Our target is a bacterial VOC domain-containing protein: MSQSLFLVTLVVDDYDRAKDFYCGALGFDCLQDDVQPDGKRWVVVGPTGEDGAAFLLAQAANDRQMAAMGNQTGGRVGFFLKTDDFARDHSSMLANGVQFLEGPRHEVYGTVAVFSDPYGNTFDLIEHVAG

Our starting nanobody, numbered sequentially along its chain, is: QVQLVESGGGVVQPGRSLRLSCAASGFTGGFLRMGWYRQAPGKQRELVASIIPNISLTNYADSVKGRFTISRDNSKNTMYLQMNSLKPEDTAVYYCATQRYSPSSGETYDHWGQGTQVTVSS

All structures and effects on binding here are computed, and none has been tested by experiment.

We begin with two nanobody mutations, N54->Q and T58->A, both in CDR2. N54 hydrogen-bonds to target Q99 and rests on P118, while T58 only grazes target M66. The modeled complex suggests that the pair tightens binding, so this mutant becomes our baseline, the design we build on and compare against. Q54 keeps the old contacts and adds hydrogen bonds to target S116 and the D117 backbone; A58 makes no lasting contact. Glutamine's longer reach is a plausible reason, though the two mutations are not separated.

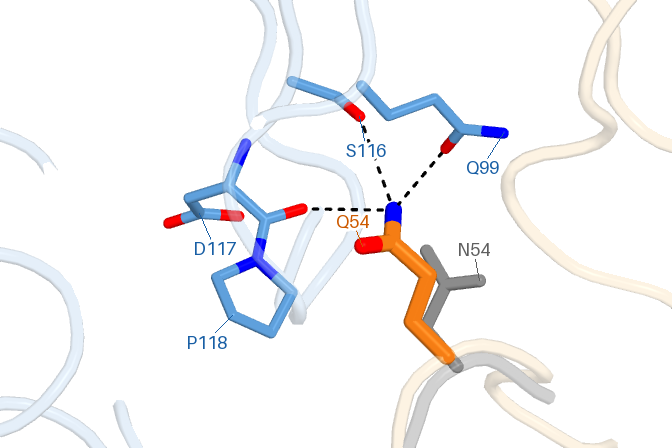
Here is N54->Q beside target Q99, S116, D117 and P118, with the old side chain gray, the new one orange and the target blue. Throughout, dashed lines are the polar contacts of just the one model drawn; only those that persist from model to model count as bonds in the text.

Now take I52->F with Y101->D. I52, in CDR2, lies against target M69 and Y119, and Y101, in CDR3, against target L101 and V114. This mutant is predicted to be a far weaker binder than the baseline. It has no reliable placement on the target. Phenylalanine may crowd one site, or aspartate may put a charge against nonpolar surface at the other.

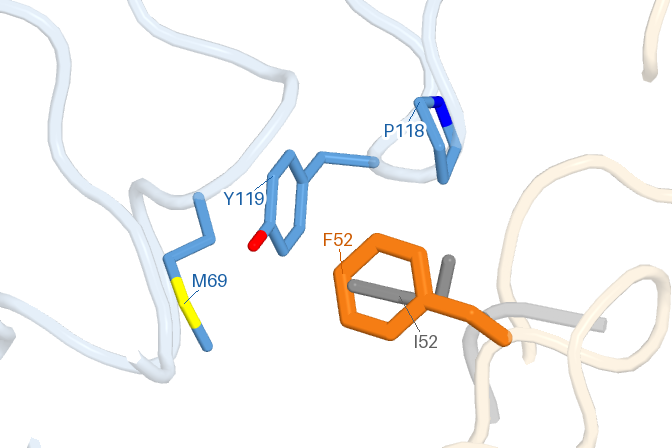
I52->F is shown with target M69, P118 and Y119.

Next, Y101->F comes with T108->Y. Y101 covers target L101 and V114, and T108, also in CDR3, sits on target G75 with a hydrogen bond between their backbones. The predicted outcome for binding is a large loss. The complex is too uncertain to tell us whether the missing hydroxyl at 101 or the added bulk at 108 is responsible.

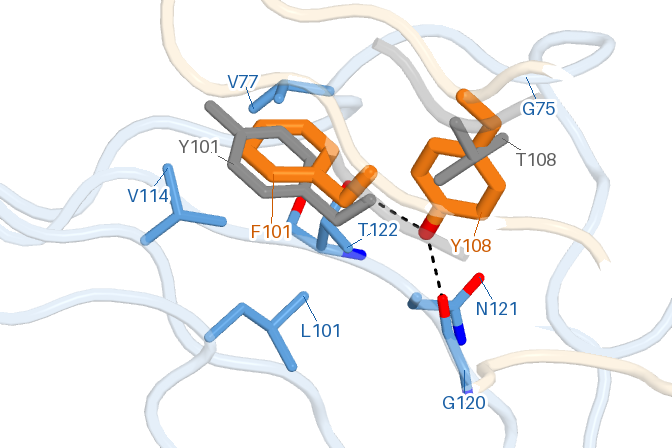
T108->Y and Y101->F appear among target residues including G75, V77, L101 and V114.

Consider I55->R with T108->S. I55, in CDR2, touches target R17, P118 and Y119, and T108 holds target G75. Modeling suggests that these mutations loosen binding greatly. No convincing pose emerges. Repulsion between the new arginine and target R17 is one possibility, but losing threonine's methyl group could also matter.

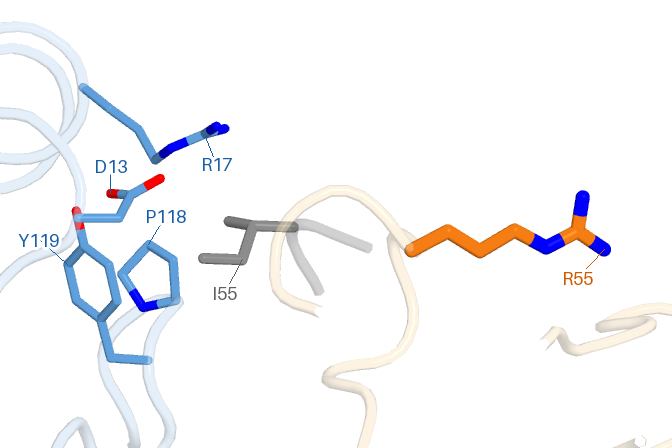
The I55->R mutant is laid onto the earlier pose, near target D13, R17, P118 and Y119.

What about Q54->N with L57->H? Q54 bonds to target Q99, S116 and the D117 backbone, while L57, in CDR2, leans on target D13, M66 and M69. Set against the baseline, this is a weaker binder in the prediction. N54 still touches target P118 but makes none of those bonds, and H57 keeps the methionines while I55 takes over target D13. The lost hydrogen bonds probably contribute, as may histidine's polarity.

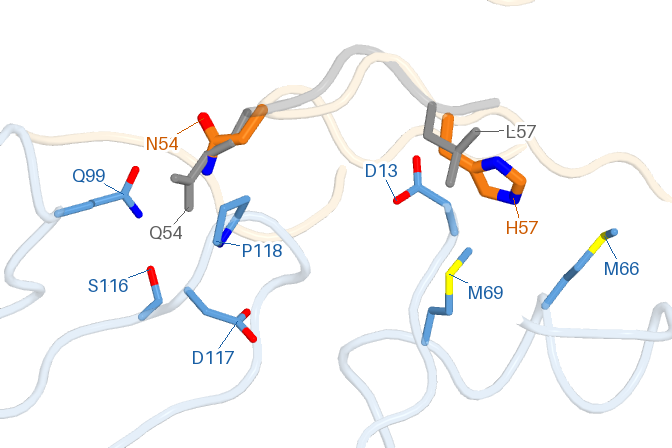
Q54->N and L57->H are drawn with target D13, M66, M69, Q99, S116, D117 and P118.

P53->V changes a CDR2 residue that has no persistent contact with the target. The computed outcome is an improvement in binding, and V53 joins the baseline. Valine makes no persistent contact either, so contacts do not explain the gain. Perhaps removing proline lets the loop settle more comfortably.

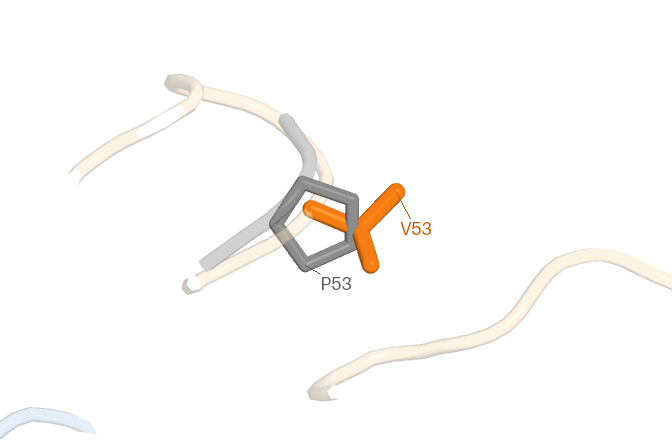
P53->V is shown with no target residue near enough to draw.

Now we pair L32->I with Q99->Y. L32, in CDR1, touches target L101, and the nanobody's own Q99, in CDR3, brushes target N71. The model suggests looser binding than the baseline. I32 shifts to target G120, Y99 bonds to target N71 and the G75 backbone, and nanobody R33 gains a bond to the backbone of target A67. Those additions may fail to repay the lost leucine-to-leucine contact.

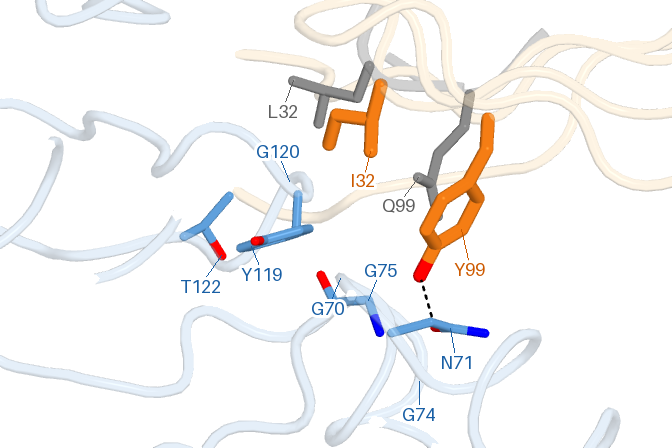
L32->I and Q99->Y appear with target residues including N71, G75 and G120.

Here is T108->Y alone, replacing the threonine that pairs backbones with target G75. The mutant is expected to bind far more weakly than the baseline. Tyrosine lies on target N71 and G74, the backbone bond is gone, and nanobody P103 leaves target E102. The ring probably displaces CDR3, which could also account for the earlier result with Y101->F.

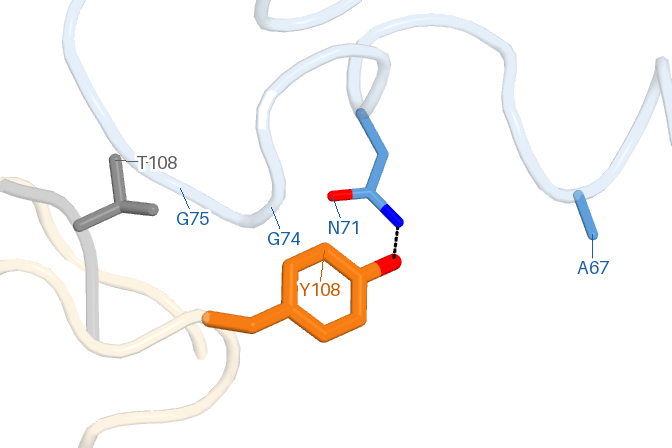
T108->Y is shown near target A67, N71, G74 and G75, with the old binder laid onto the new pose.

Take L57->G with Q99->L. L57 spans target D13, M66 and M69, whereas nanobody Q99 hardly reaches target N71. The predicted result is a large loss of binding. Neither new residue holds a contact, although I55 picks up target D13. Stripping the side chain from 57 seems the likelier cause, since it uncovers the methionines.

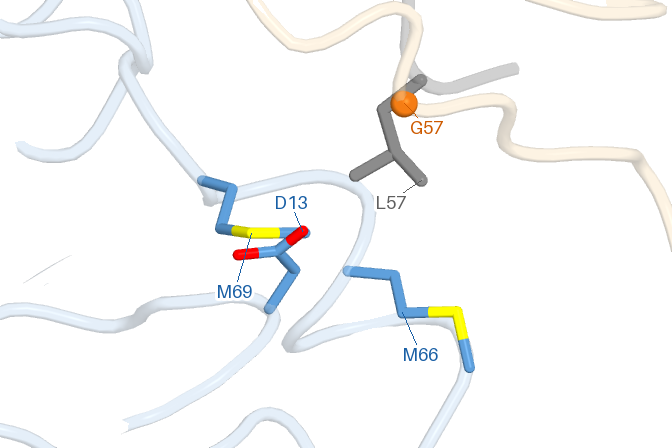
L57->G is drawn beside target D13, M66 and M69.

Within CDR1, we combine G30->N and L32->V. G30 skims target Q99, and L32 meets target L101. The modeled complex points to looser binding. N30 touches target L101 and bonds to its backbone, V32 moves to target G120, and nanobody N59 settles on target M66. Like isoleucine, valine branches near the backbone and gives up L101, which suggests that leucine's shape matters, though neither is tested alone.

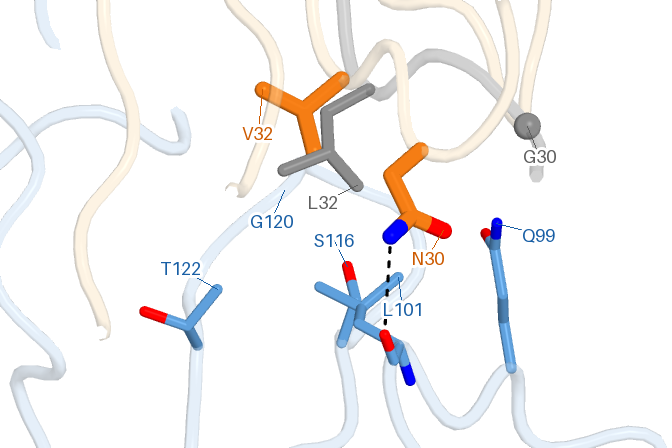
L32->V and G30->N appear with target Q99, L101, S116, G120 and T122.

Next come R33->Y and N59->P. R33, in CDR1, hydrogen-bonds to the backbone of target M69, and N59, in CDR2, lightly touches target M66 and A67. This mutant is computed to be a much weaker binder. Its position on the target is uncertain. Tyrosine may be unable to replace arginine's bond, or proline may distort the backbone.

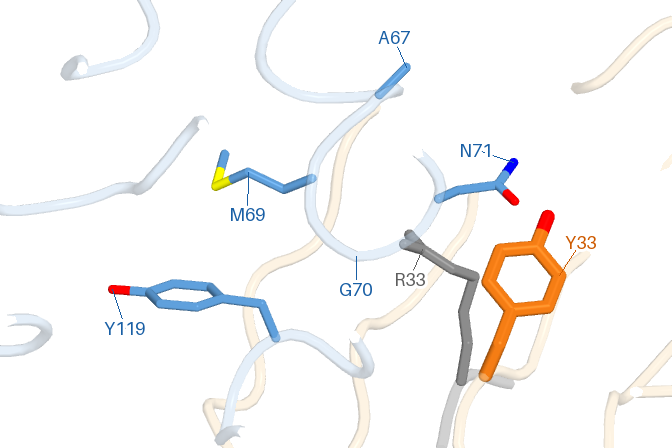
R33->Y is shown with target A67, M69, G70, N71 and Y119.

Now R33->F accompanies Y101->V. R33 bonds to the target's M69 backbone, and Y101 in this baseline covers target L101, E102 and V114. The expected effect on binding is a large loss. Without a dependable pose we can only reason from chemistry: phenylalanine's side chain cannot donate that hydrogen bond, and valine covers much less surface than tyrosine.

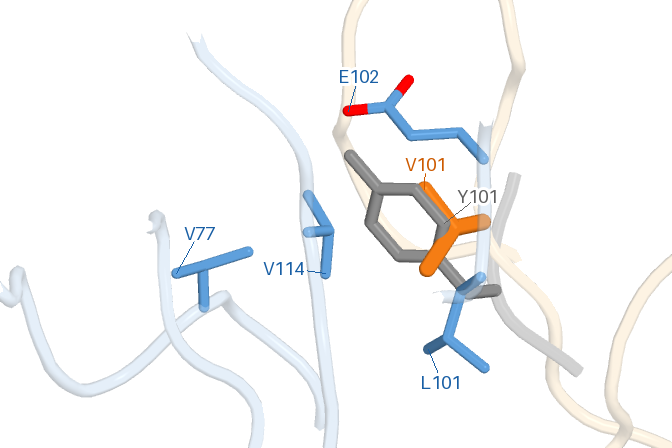
Y101->V is drawn with target V77, L101, E102 and V114.

I55->K changes just the isoleucine lying against target R17, P118 and Y119. Modeling suggests that it loosens binding sharply. As with arginine here, no trustworthy complex results. Both bring a long, positive side chain near target R17, so the site probably prefers a compact, uncharged one.

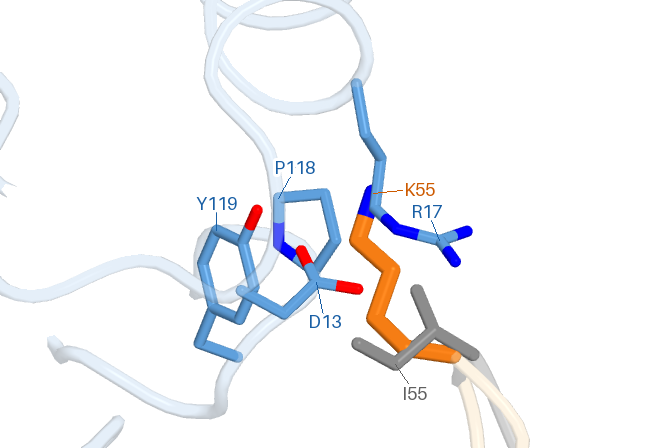
The I55->K mutant is laid onto the earlier pose, beside target D13, R17, P118 and Y119.

Y101->L replaces only the ring that covers target L101, E102 and V114. Against the baseline, the mutant is a far weaker predicted binder. It cannot be placed with confidence. Being hydrophobic is apparently not enough here, and the target may need tyrosine's broad, flat face.

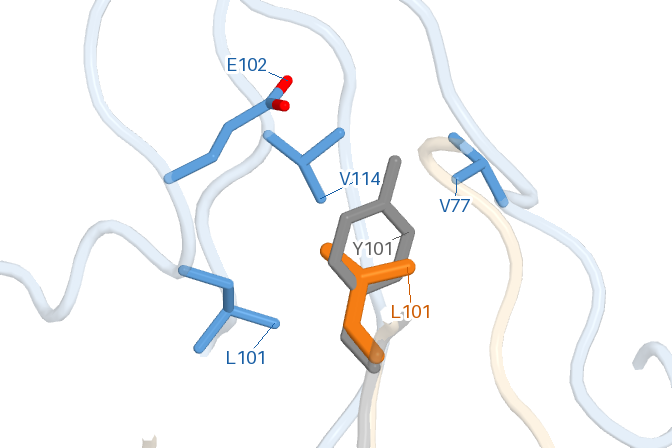
Y101->L appears beside target V77, L101, E102 and V114.

Consider Q54->R with G106->R. Q54 bonds to target Q99, S116 and the D117 backbone, and G106, in CDR3, just grazes target V77. The computed outcome is a large loss of binding. R54 trades those bonds for one to the backbone of target G97. R106 forms a salt bridge with target D124 but sits near target R105. The broken network, the like charges, or both may outweigh that bridge.

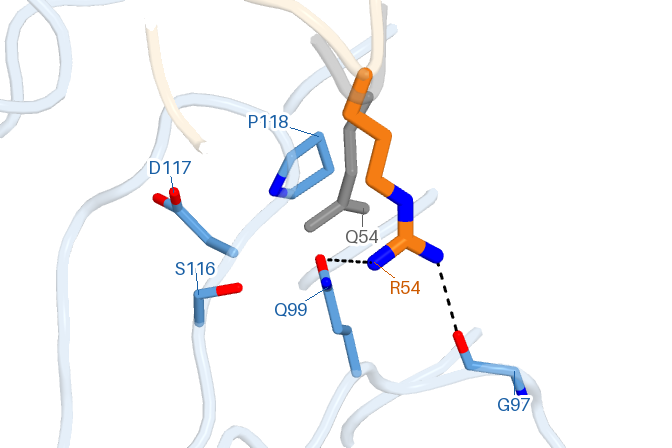
Q54->R is shown with target G97, Q99, S116, D117 and P118.

L57->F enlarges the residue resting on target D13, M66 and M69. The model suggests essentially no change in binding, so the baseline keeps leucine. Phenylalanine touches the same residues, which implies that the patch accepts a larger hydrophobe without rewarding it.

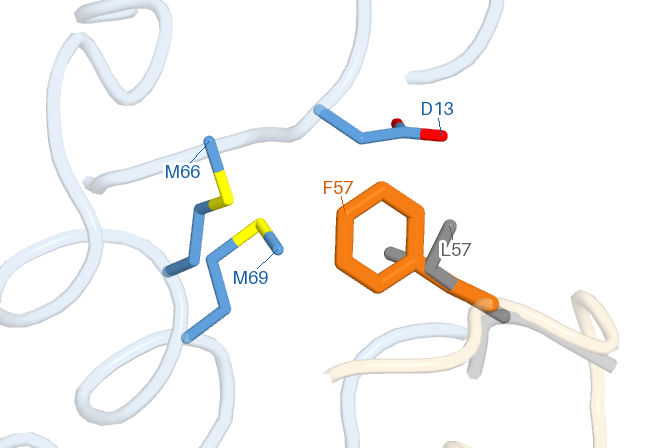
L57->F is drawn against target D13, M66 and M69.

I52->V trims the side chain touching target M69 and Y119. This mutant is predicted to bind more weakly than the baseline. Valine keeps Y119 but loses M69, so isoleucine's extra carbon probably supplies the reach to meet both.

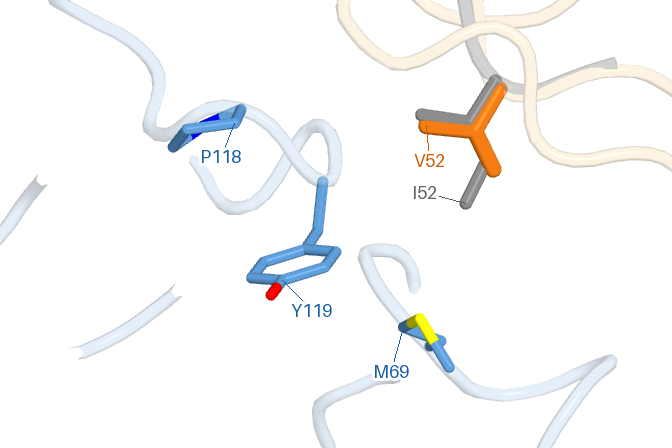
I52->V appears with target M69, P118 and Y119.

Now take G30->A with G106->Y. These glycines make only glancing contact, with target Q99 and V77 respectively. The predicted outcome is an improvement in binding, and both mutations enter the baseline. A30 rests on target Q99, although Q54 loses its hydrogen bond to that residue. Y106 lies across target V77, V114 and D124 and hydrogen-bonds to D124. A neutral ring with a hydroxyl plausibly suits this mixed surface, but we cannot divide the credit between the mutations.

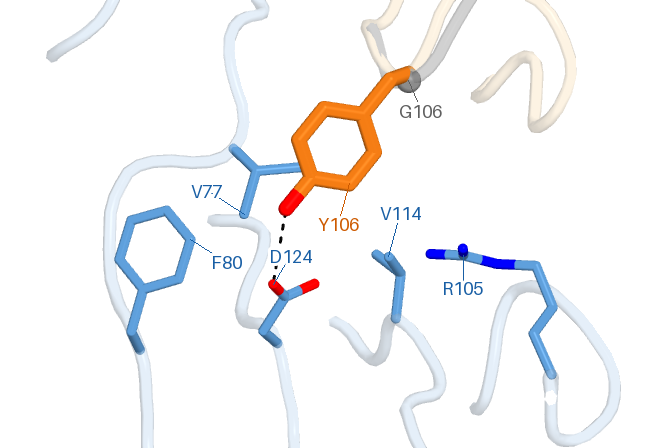
G106->Y is shown with target V77, F80, R105, V114 and D124.

That gives us the best design overall, carrying G30->A, P53->V, N54->Q, T58->A and G106->Y. Its complex is modeled with confidence, and it is predicted to bind far better than the start: QVQLVESGGGVVQPGRSLRLSCAASGFTGAFLRMGWYRQAPGKQRELVASIIVQISLANYADSVKGRFTISRDNSKNTMYLQMNSLKPEDTAVYYCATQRYSPSSYETYDHWGQGTQVTVSS

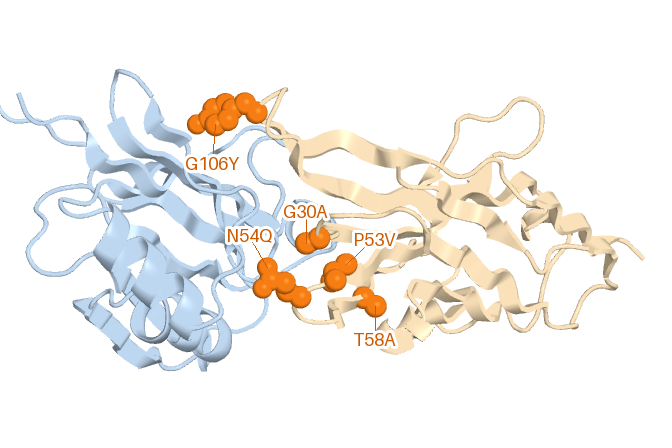
In the whole complex, the target is pale blue and the nanobody pale orange, with side chains that differ from the start as orange spheres.

So what does this target want? The predictions favor hydrophobic CDR2 side chains over target M69, P118 and Y119: isoleucine at nanobody positions 52 and 55, and leucine or phenylalanine at 57. Alongside them, they favor valine over proline at 53, and glutamine at 54 to reach target S116 and the D117 backbone. In CDR1, the preferred design has A30 on target Q99, L32 on target L101, and R33 bonded to the target's M69 backbone. In CDR3, it has tyrosines at 101 and 106 around target V114, and T108 paired with target G75.

The clearest things to avoid, by these predictions, are a positive charge at 55, a shorter side chain at 52, loss of the ring at 101 and a bulky ring at 108. Paired mutations also argue, less directly, against glycine at 57, aromatics at 33, isoleucine or valine at 32, and arginines at 54 and 106.